The target was a DUF2267 domain-containing protein from Micrococcales.

Target sequence: MRSDEFLKNVTEIGGPSDPESAAGVTRTVLDNLGKQLKGGEAADLAAQLPAELQEPLHRHGSEAPLTDDVDDFLRRLADQLGEGVDPDTARTYARAVLSTVDAAVSEGEIGDLRSQLPAGFAPLFED

Starting minibinder: SEEREREVKEFAEKIEPIFKEAAKKGDIEKLSELLEILGKLESDEIYDSLYARIARVKEELEQ

Backbone model:
């Protein structure tokens, strides 16, 4: 999937409609997802994404994975995205990005990714 | 590194008041300039989130 197709799909699922906003949100969500993953697995997932979106995902590869549940993850995301982004909006954005990751990567890789996350993350990959 | 982390934080702190003043005045041109500057910098999580925040405000002002 090309970068422009990825961002268009993010917008279609409920992400920001402006391309610059969609890009910034997508990179921020992928950065936070990468904090939940072991470095080798973050690198494997990143290799199936558009080149422009790979670095945020594996940026934290030398760090120990966080064990945040989905609510802590969404609160961290909302805090980073700033004023006017509450946890419900952060959930919509996270779902737009993560369901696009699901569409862009192999079934084997998405299965590996989802197995690393607490069960509460499952709804974020739907659609 | 600690040095890079400090440099990123210091630059973001310099951008923040410029962003806030531009947002208050509805200065879309200044917000676009800030997005161009941030888009050319080496990738960092602080720059990515700041970019997202500025882009969102610019979008709201254009509507």
């Amino acid at each position: 999937m090309r970068s422009d197709e990825f961002l268009k799909n993010v917008t279609e699922i409920g992400g920001p409609s402006d391309p610059e906003s969609a890009a910034g949100v997508t990179r921020t969500v992928l950065d936070n997802l990468g904090k939940q993953l072991k470095g080798g697995e973050a690198a494997d997932l990143a290799a199936q994404l558009p080149a422009e979106l790979q670095e945020p995902l594996h940026r934290h590869g030398s760090e120990a994975p966080l064990t945040d549940d989905v609510d802590d993850f969404l609160r961290r995301l909302a805090d980073q995205l700033g004023e006017g982004v509450d946890p419900d909006t952060a959930r919509t954005y996270a779902r737009a990005v993560l369901s696009t990751v699901d569409a862009a990567v192999s079934e084997g890789e998405i299965g590996d990714l989802r197995s690393q996350l607490p069960a509460g993350f499952a709804p974020l990959f739907e659609d | 590194s600690e040095e890079r982390e400090r440099e990123v934080k210091e630059f973001a702190e310099k951008i923040e008041p410029i962003f806030k003043e531009a947002a208050k005045k509805g200065d879309i041109e200044k917000l676009s300039e800030l997005l161009e500057i941030l888009g050319k910098l080496e990738s960092d999580e602080i720059y990515d989130s700041l970019y997202a925040r500025i882009a969102r405000v610019k979008e709201e002002l254009e509507q």

All structures and binding changes described here were predicted computationally, not measured at the bench.

## Variant 1: D44→E + A55→R

Binder loop residue D44 only grazed target R59, while A55 in helix 3 sat against target E20 and S21, with a backbone hydrogen bond to S21. Predicted affinity diminished versus the start, which remained the working design. The variant could not be placed reliably on the target. Arginine may have been too bulky for position 55, though neither mutation was tested alone.

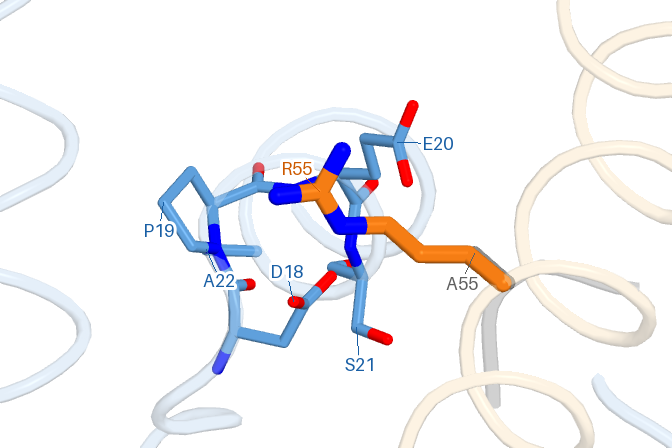
A55→R overlaid on the earlier pose near target E20 and S21, with the old side chain gray, the new one orange and target residues blue. Only one of the repeated predictions is pictured each time, with dashes for its possible hydrogen bonds; some don't hold up in repeat predictions, and the text doesn't count them.

## Variant 2: D44→T + D48→K

Unlike the peripheral D44, binder D48 in helix 3 formed salt bridges with target R27 and R59. With this pair, the binder was predicted to hold the target less firmly. No dependable binding mode emerged, plausibly because lysine put a positive charge between two arginines.

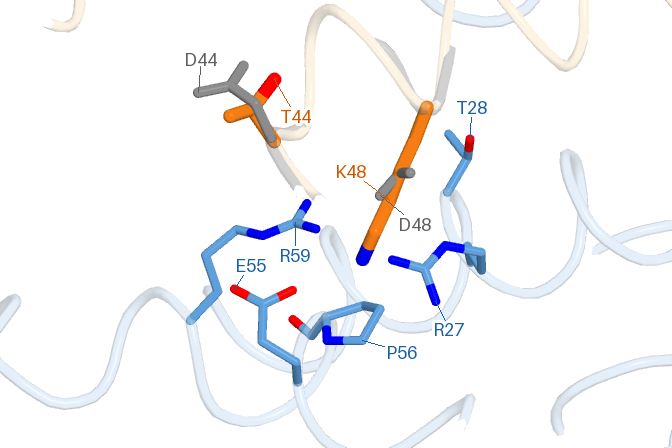
D44→T + D48→K overlaid on the earlier pose near target R27, E55 and R59.

## Variant 3: E45→D

Binder E45, early in helix 3, made a salt bridge with target K35, hydrogen-bonded to H60, touched R59 and lay near the like-charged D31. The mutation was modelled as affinity-reducing. Docking became uncertain although the charge was unchanged, suggesting that glutamate's extra reach mattered.

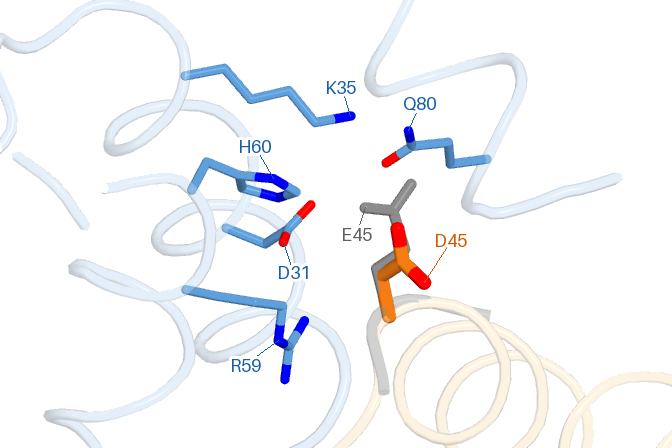
E45→D with target D31, K35, R59 and H60.

## Variant 4: E59→A + E62→K

Both binder glutamates, late in helix 3, lay near the acidic target D18. E59 also hydrogen-bonded to target S17, S21 and the D18 backbone. Predicted affinity improved greatly, and this became the working design.

A59 rested against target D18, K62 had no lasting contact, and binder K20 gained a salt bridge with target E83. Relief of charge repulsion probably outweighed the lost hydrogen bonds, but the credit cannot be divided between the mutations.

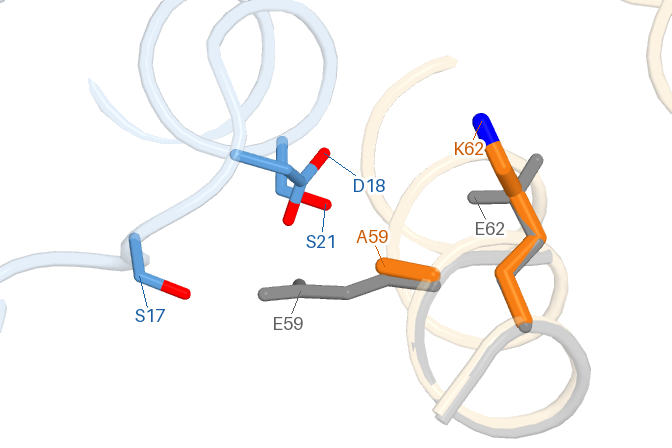
E59→A + E62→K with target S17, D18 and S21.

## Variant 5: S43→Y + E45→Y

Binder loop residue S43 hydrogen-bonded to target R27, E55 and R59, while E45 paired with target K35. With two tyrosines, the binder was expected to hold on far less firmly than the working design. Y43 lay against target R27 and E55, and Y45 against target D31 and Q80. Aromatic contact apparently could not replace the lost polar bonds.

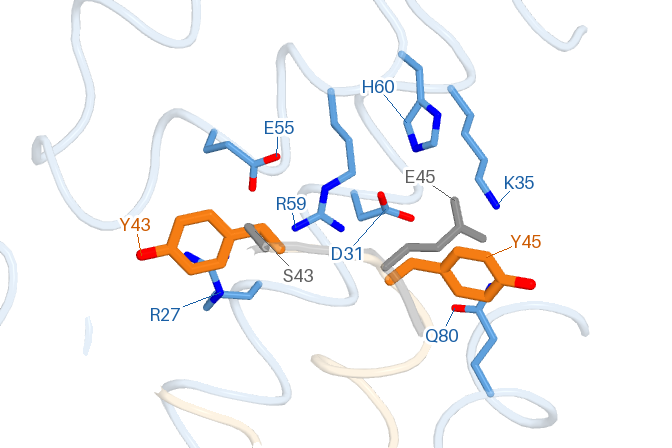
S43→Y + E45→Y with target R27, D31, K35, E55 and Q80.

## Variant 6: R53→L

Binder R53, midway along helix 3, leaned on target L81. The mutation was computed to be strongly affinity-reducing. Leucine might seem a natural partner for another leucine, but no reliable complex emerged, and the contacts do not explain the loss.

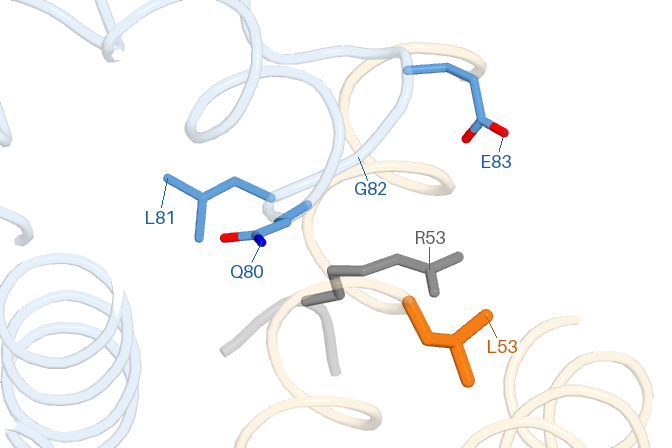
R53→L overlaid on the earlier pose near target Q80, L81, G82 and E83.

## Variant 7: R56→F

Binder R56 in helix 3 touched target V85 and made a backbone hydrogen bond to S21. Predicted affinity improved, and F56 joined the working design.

The ring nestled among target P16, S21, V25, L81, V85 and Y93. This largely nonpolar pocket probably suited a hydrophobic side chain better than a charged one. The gain came despite binder K20 losing its bridge to target E83 and binder A52 losing contact with target V25.

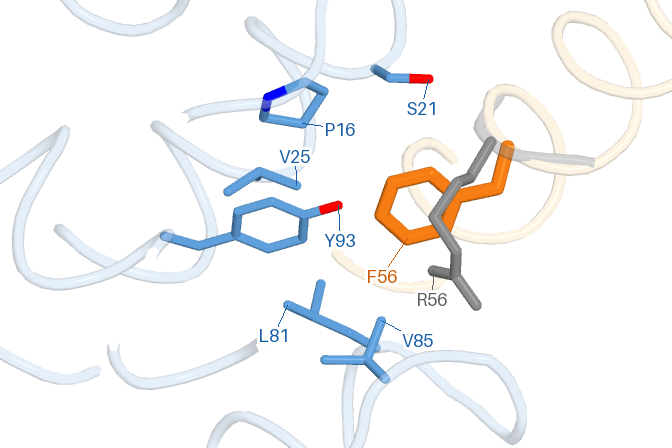
R56→F with target P16, S21, V25, L81, V85 and Y93.

## Variant 8: A52→L + A55→L

These helix 3 alanines lay close against a target helix, A52 on G24 and A55 on E20 and S21. With both enlarged, the binder's predicted grip was far weaker, and its placement was uncertain. Small side chains let helices approach closely, so one or both leucines may have wedged them apart.

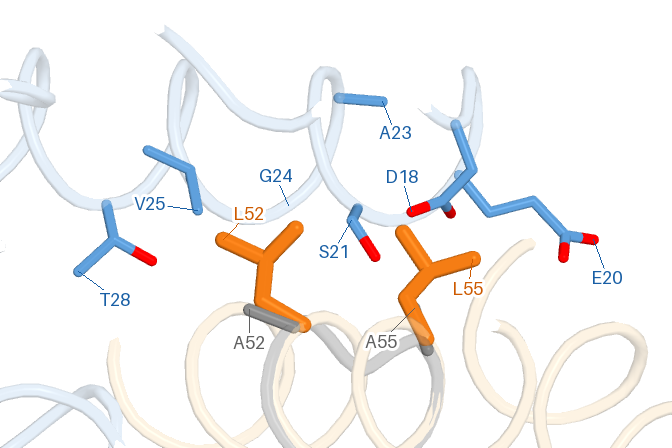
A52→L + A55→L overlaid on the earlier pose near target E20, S21 and G24.

## Variant 9: L35→F + A55→L

Binder L35 in helix 2 just brushed target E20, while A55 contacted E20 and S21. The pair was modelled as strongly affinity-reducing. The binder docked differently, with F35 still marginal and L55 against target P19 and E20, without the hydrogen bond to S21. This again suggested limited room at position 55, without isolating it.

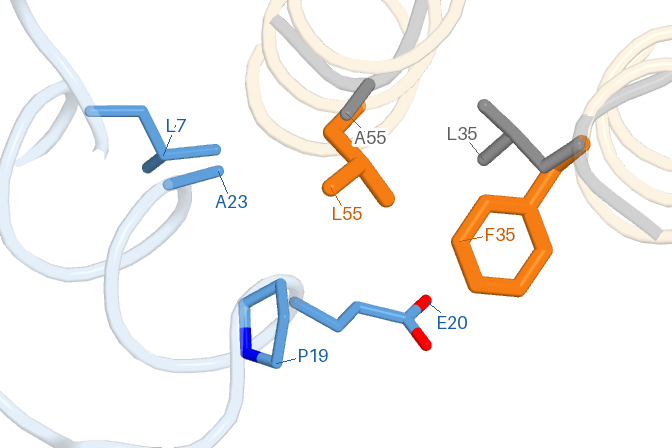
L35→F + A55→L near target P19 and E20, with the old binder overlaid on the new pose.

## Variant 10: A52→R + R53→E

Binder A52 faced target G24, and R53 rested on target L81 and G82. Predicted affinity fell sharply versus the working design, and no convincing arrangement was found. Crowding at 52, charge reversal at 53 or both could have been responsible.

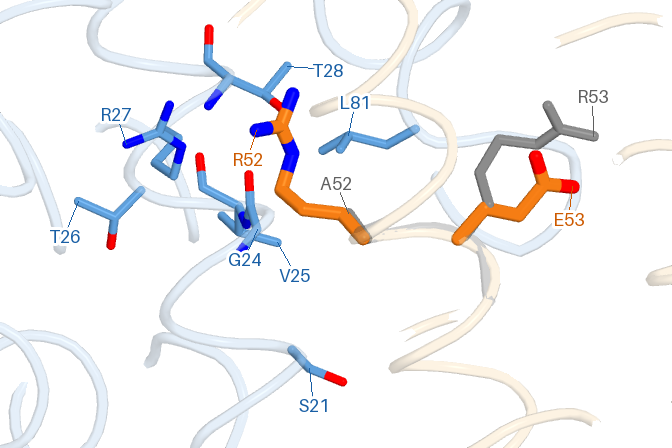
A52→R + R53→E overlaid on the earlier pose near target G24, V25 and L81.

## Variant 11: D48→P + Y51→R

Binder D48 bridged target R27 and R59, and Y51, one turn along, lay against target E20. With these mutations, the binder was predicted to hold the target much less firmly. The complex was poorly defined. Proline removed the negative charge and may have distorted helix 3, leaving the effect of Y51→R unknown.

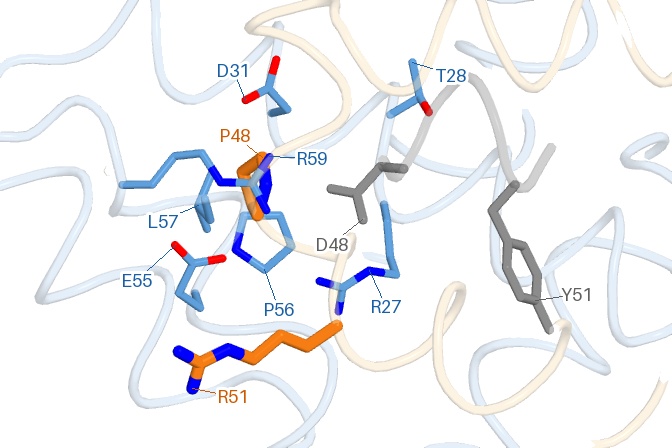
D48→P + Y51→R overlaid on the earlier pose near target R27, D31 and R59.

## Variant 12: L35→G + D48→Y

Binder L35 scarcely reached target E20, whereas D48 engaged target R27 and R59. This pair was computed to be strongly affinity-reducing, with no trustworthy docking. Losing the salt bridges was a likely cause, though glycine might also have loosened helix 2.

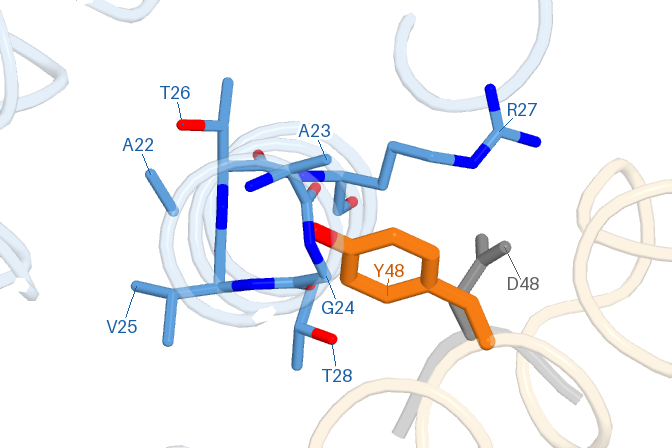
D48→Y overlaid on the earlier pose near target G24, R27 and T28.

## Variant 13: R53→E

Binder R53, which contacted target L81 and G82, now had its charge reversed alone. Predicted affinity dropped steeply. The binder adopted another pose, with E53 against the like-charged target E52. Since leucine also fared badly, arginine's length or positive charge probably mattered.

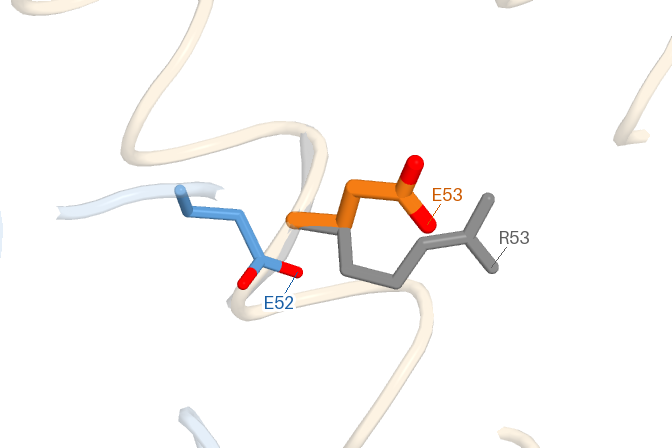
R53→E near target E52, with the old binder overlaid on the new pose.

## Variant 14: D48→W + F56→Q

Binder D48 paired with target R27 and R59, and F56 filled the pocket around target V25 and L81. With both replaced, the modelled hold was far weaker. No clear binding mode remained, perhaps because charge pairing and hydrophobic burial were sacrificed together.

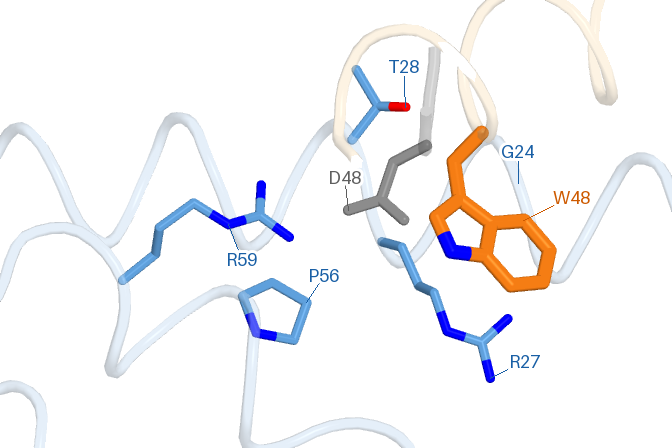
D48→W with target G24, R27, T28, P56 and R59.

## Variant 15: D48→Q

Here a neutral amide alone replaced the binder carboxylate that bridged target R27 and R59. The mutation was predicted to be strongly affinity-reducing.

Q48 still touched target R27, hydrogen-bonding to its backbone and to D31 and R59. Binder S43, S49 and Y51 gained contacts, while E45 lost its hydrogen bond to target H60. The new interactions apparently could not replace the salt bridges, consistent with every other variant that removed this charge.

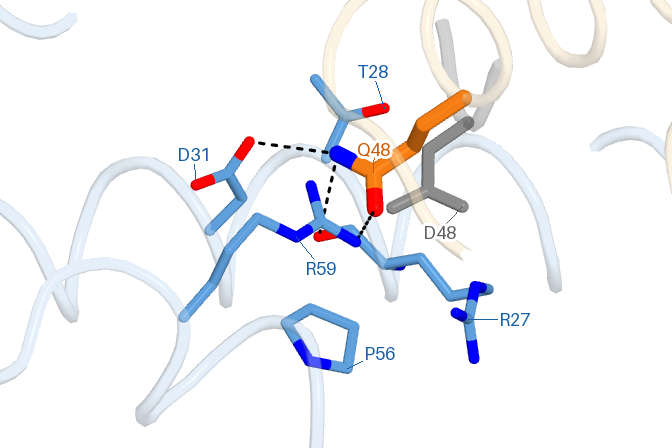
D48→Q with target R27, D31 and R59.

## Variant 16: G39→E + F56→L

Binder G39 in helix 2 had no persistent target contact, while F56 occupied the nonpolar pocket. Predicted affinity improved over the working design, and both mutations were kept.

L56 contacted target P16, S21, V25 and L81 and restored the backbone hydrogen bond to S21. Binder E45, Y51 and A52 gained contacts with target R59, G24 and V25, respectively. Leucine may have let helix 3 settle closer. E39 sat near the like-charged target E20, but might have stabilized helix 2 relative to glycine. Neither effect was isolated.

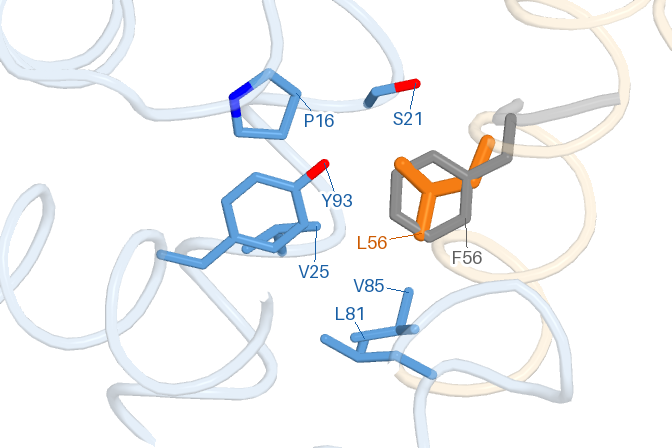
F56→L with target P16, S21, V25, L81, V85 and Y93.

## What the predictions favored

The best design was variant 16, carrying G39→E + R56→L + E59→A + E62→K, with far better predicted binding than the start.

Final sequence: SEEREREVKEFAEKIEPIFKEAAKKGDIEKLSELLEILEKLESDEIYDSLYARIALVKAELKQ

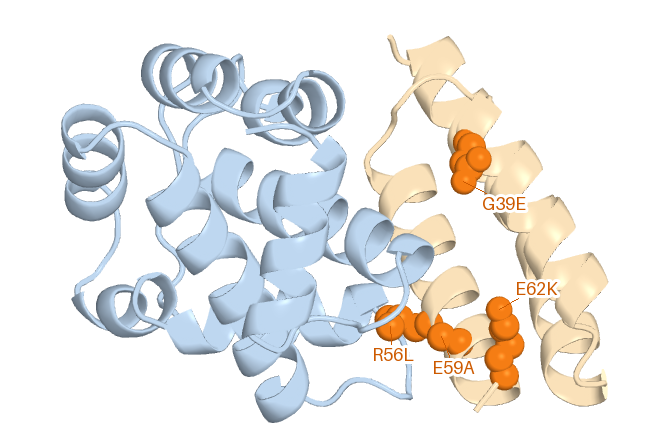
The final complex, with the target pale blue, the binder pale orange and side chains differing from the start as orange spheres.

Binder helix 3 and the preceding loop carried the interface. At one end, the predictions favored aspartate at 48 for target R27 and R59, glutamate at 45 for target K35 and, less certainly, a small hydrogen-bonding residue at 43. Farther along, they favored arginine at 53 beside target L81 and a hydrophobic leucine or phenylalanine at 56.

Paired mutations suggested keeping alanine at 52 and 55 and leaving 59 and 62 nonacidic near target D18. Binder Y51 and K58 engaged target E20, through packing and a salt bridge respectively, but neither was tested individually. The predictions argued against removing the charge at 48, shortening 45, replacing R53 or adding bulk where the helices met closely.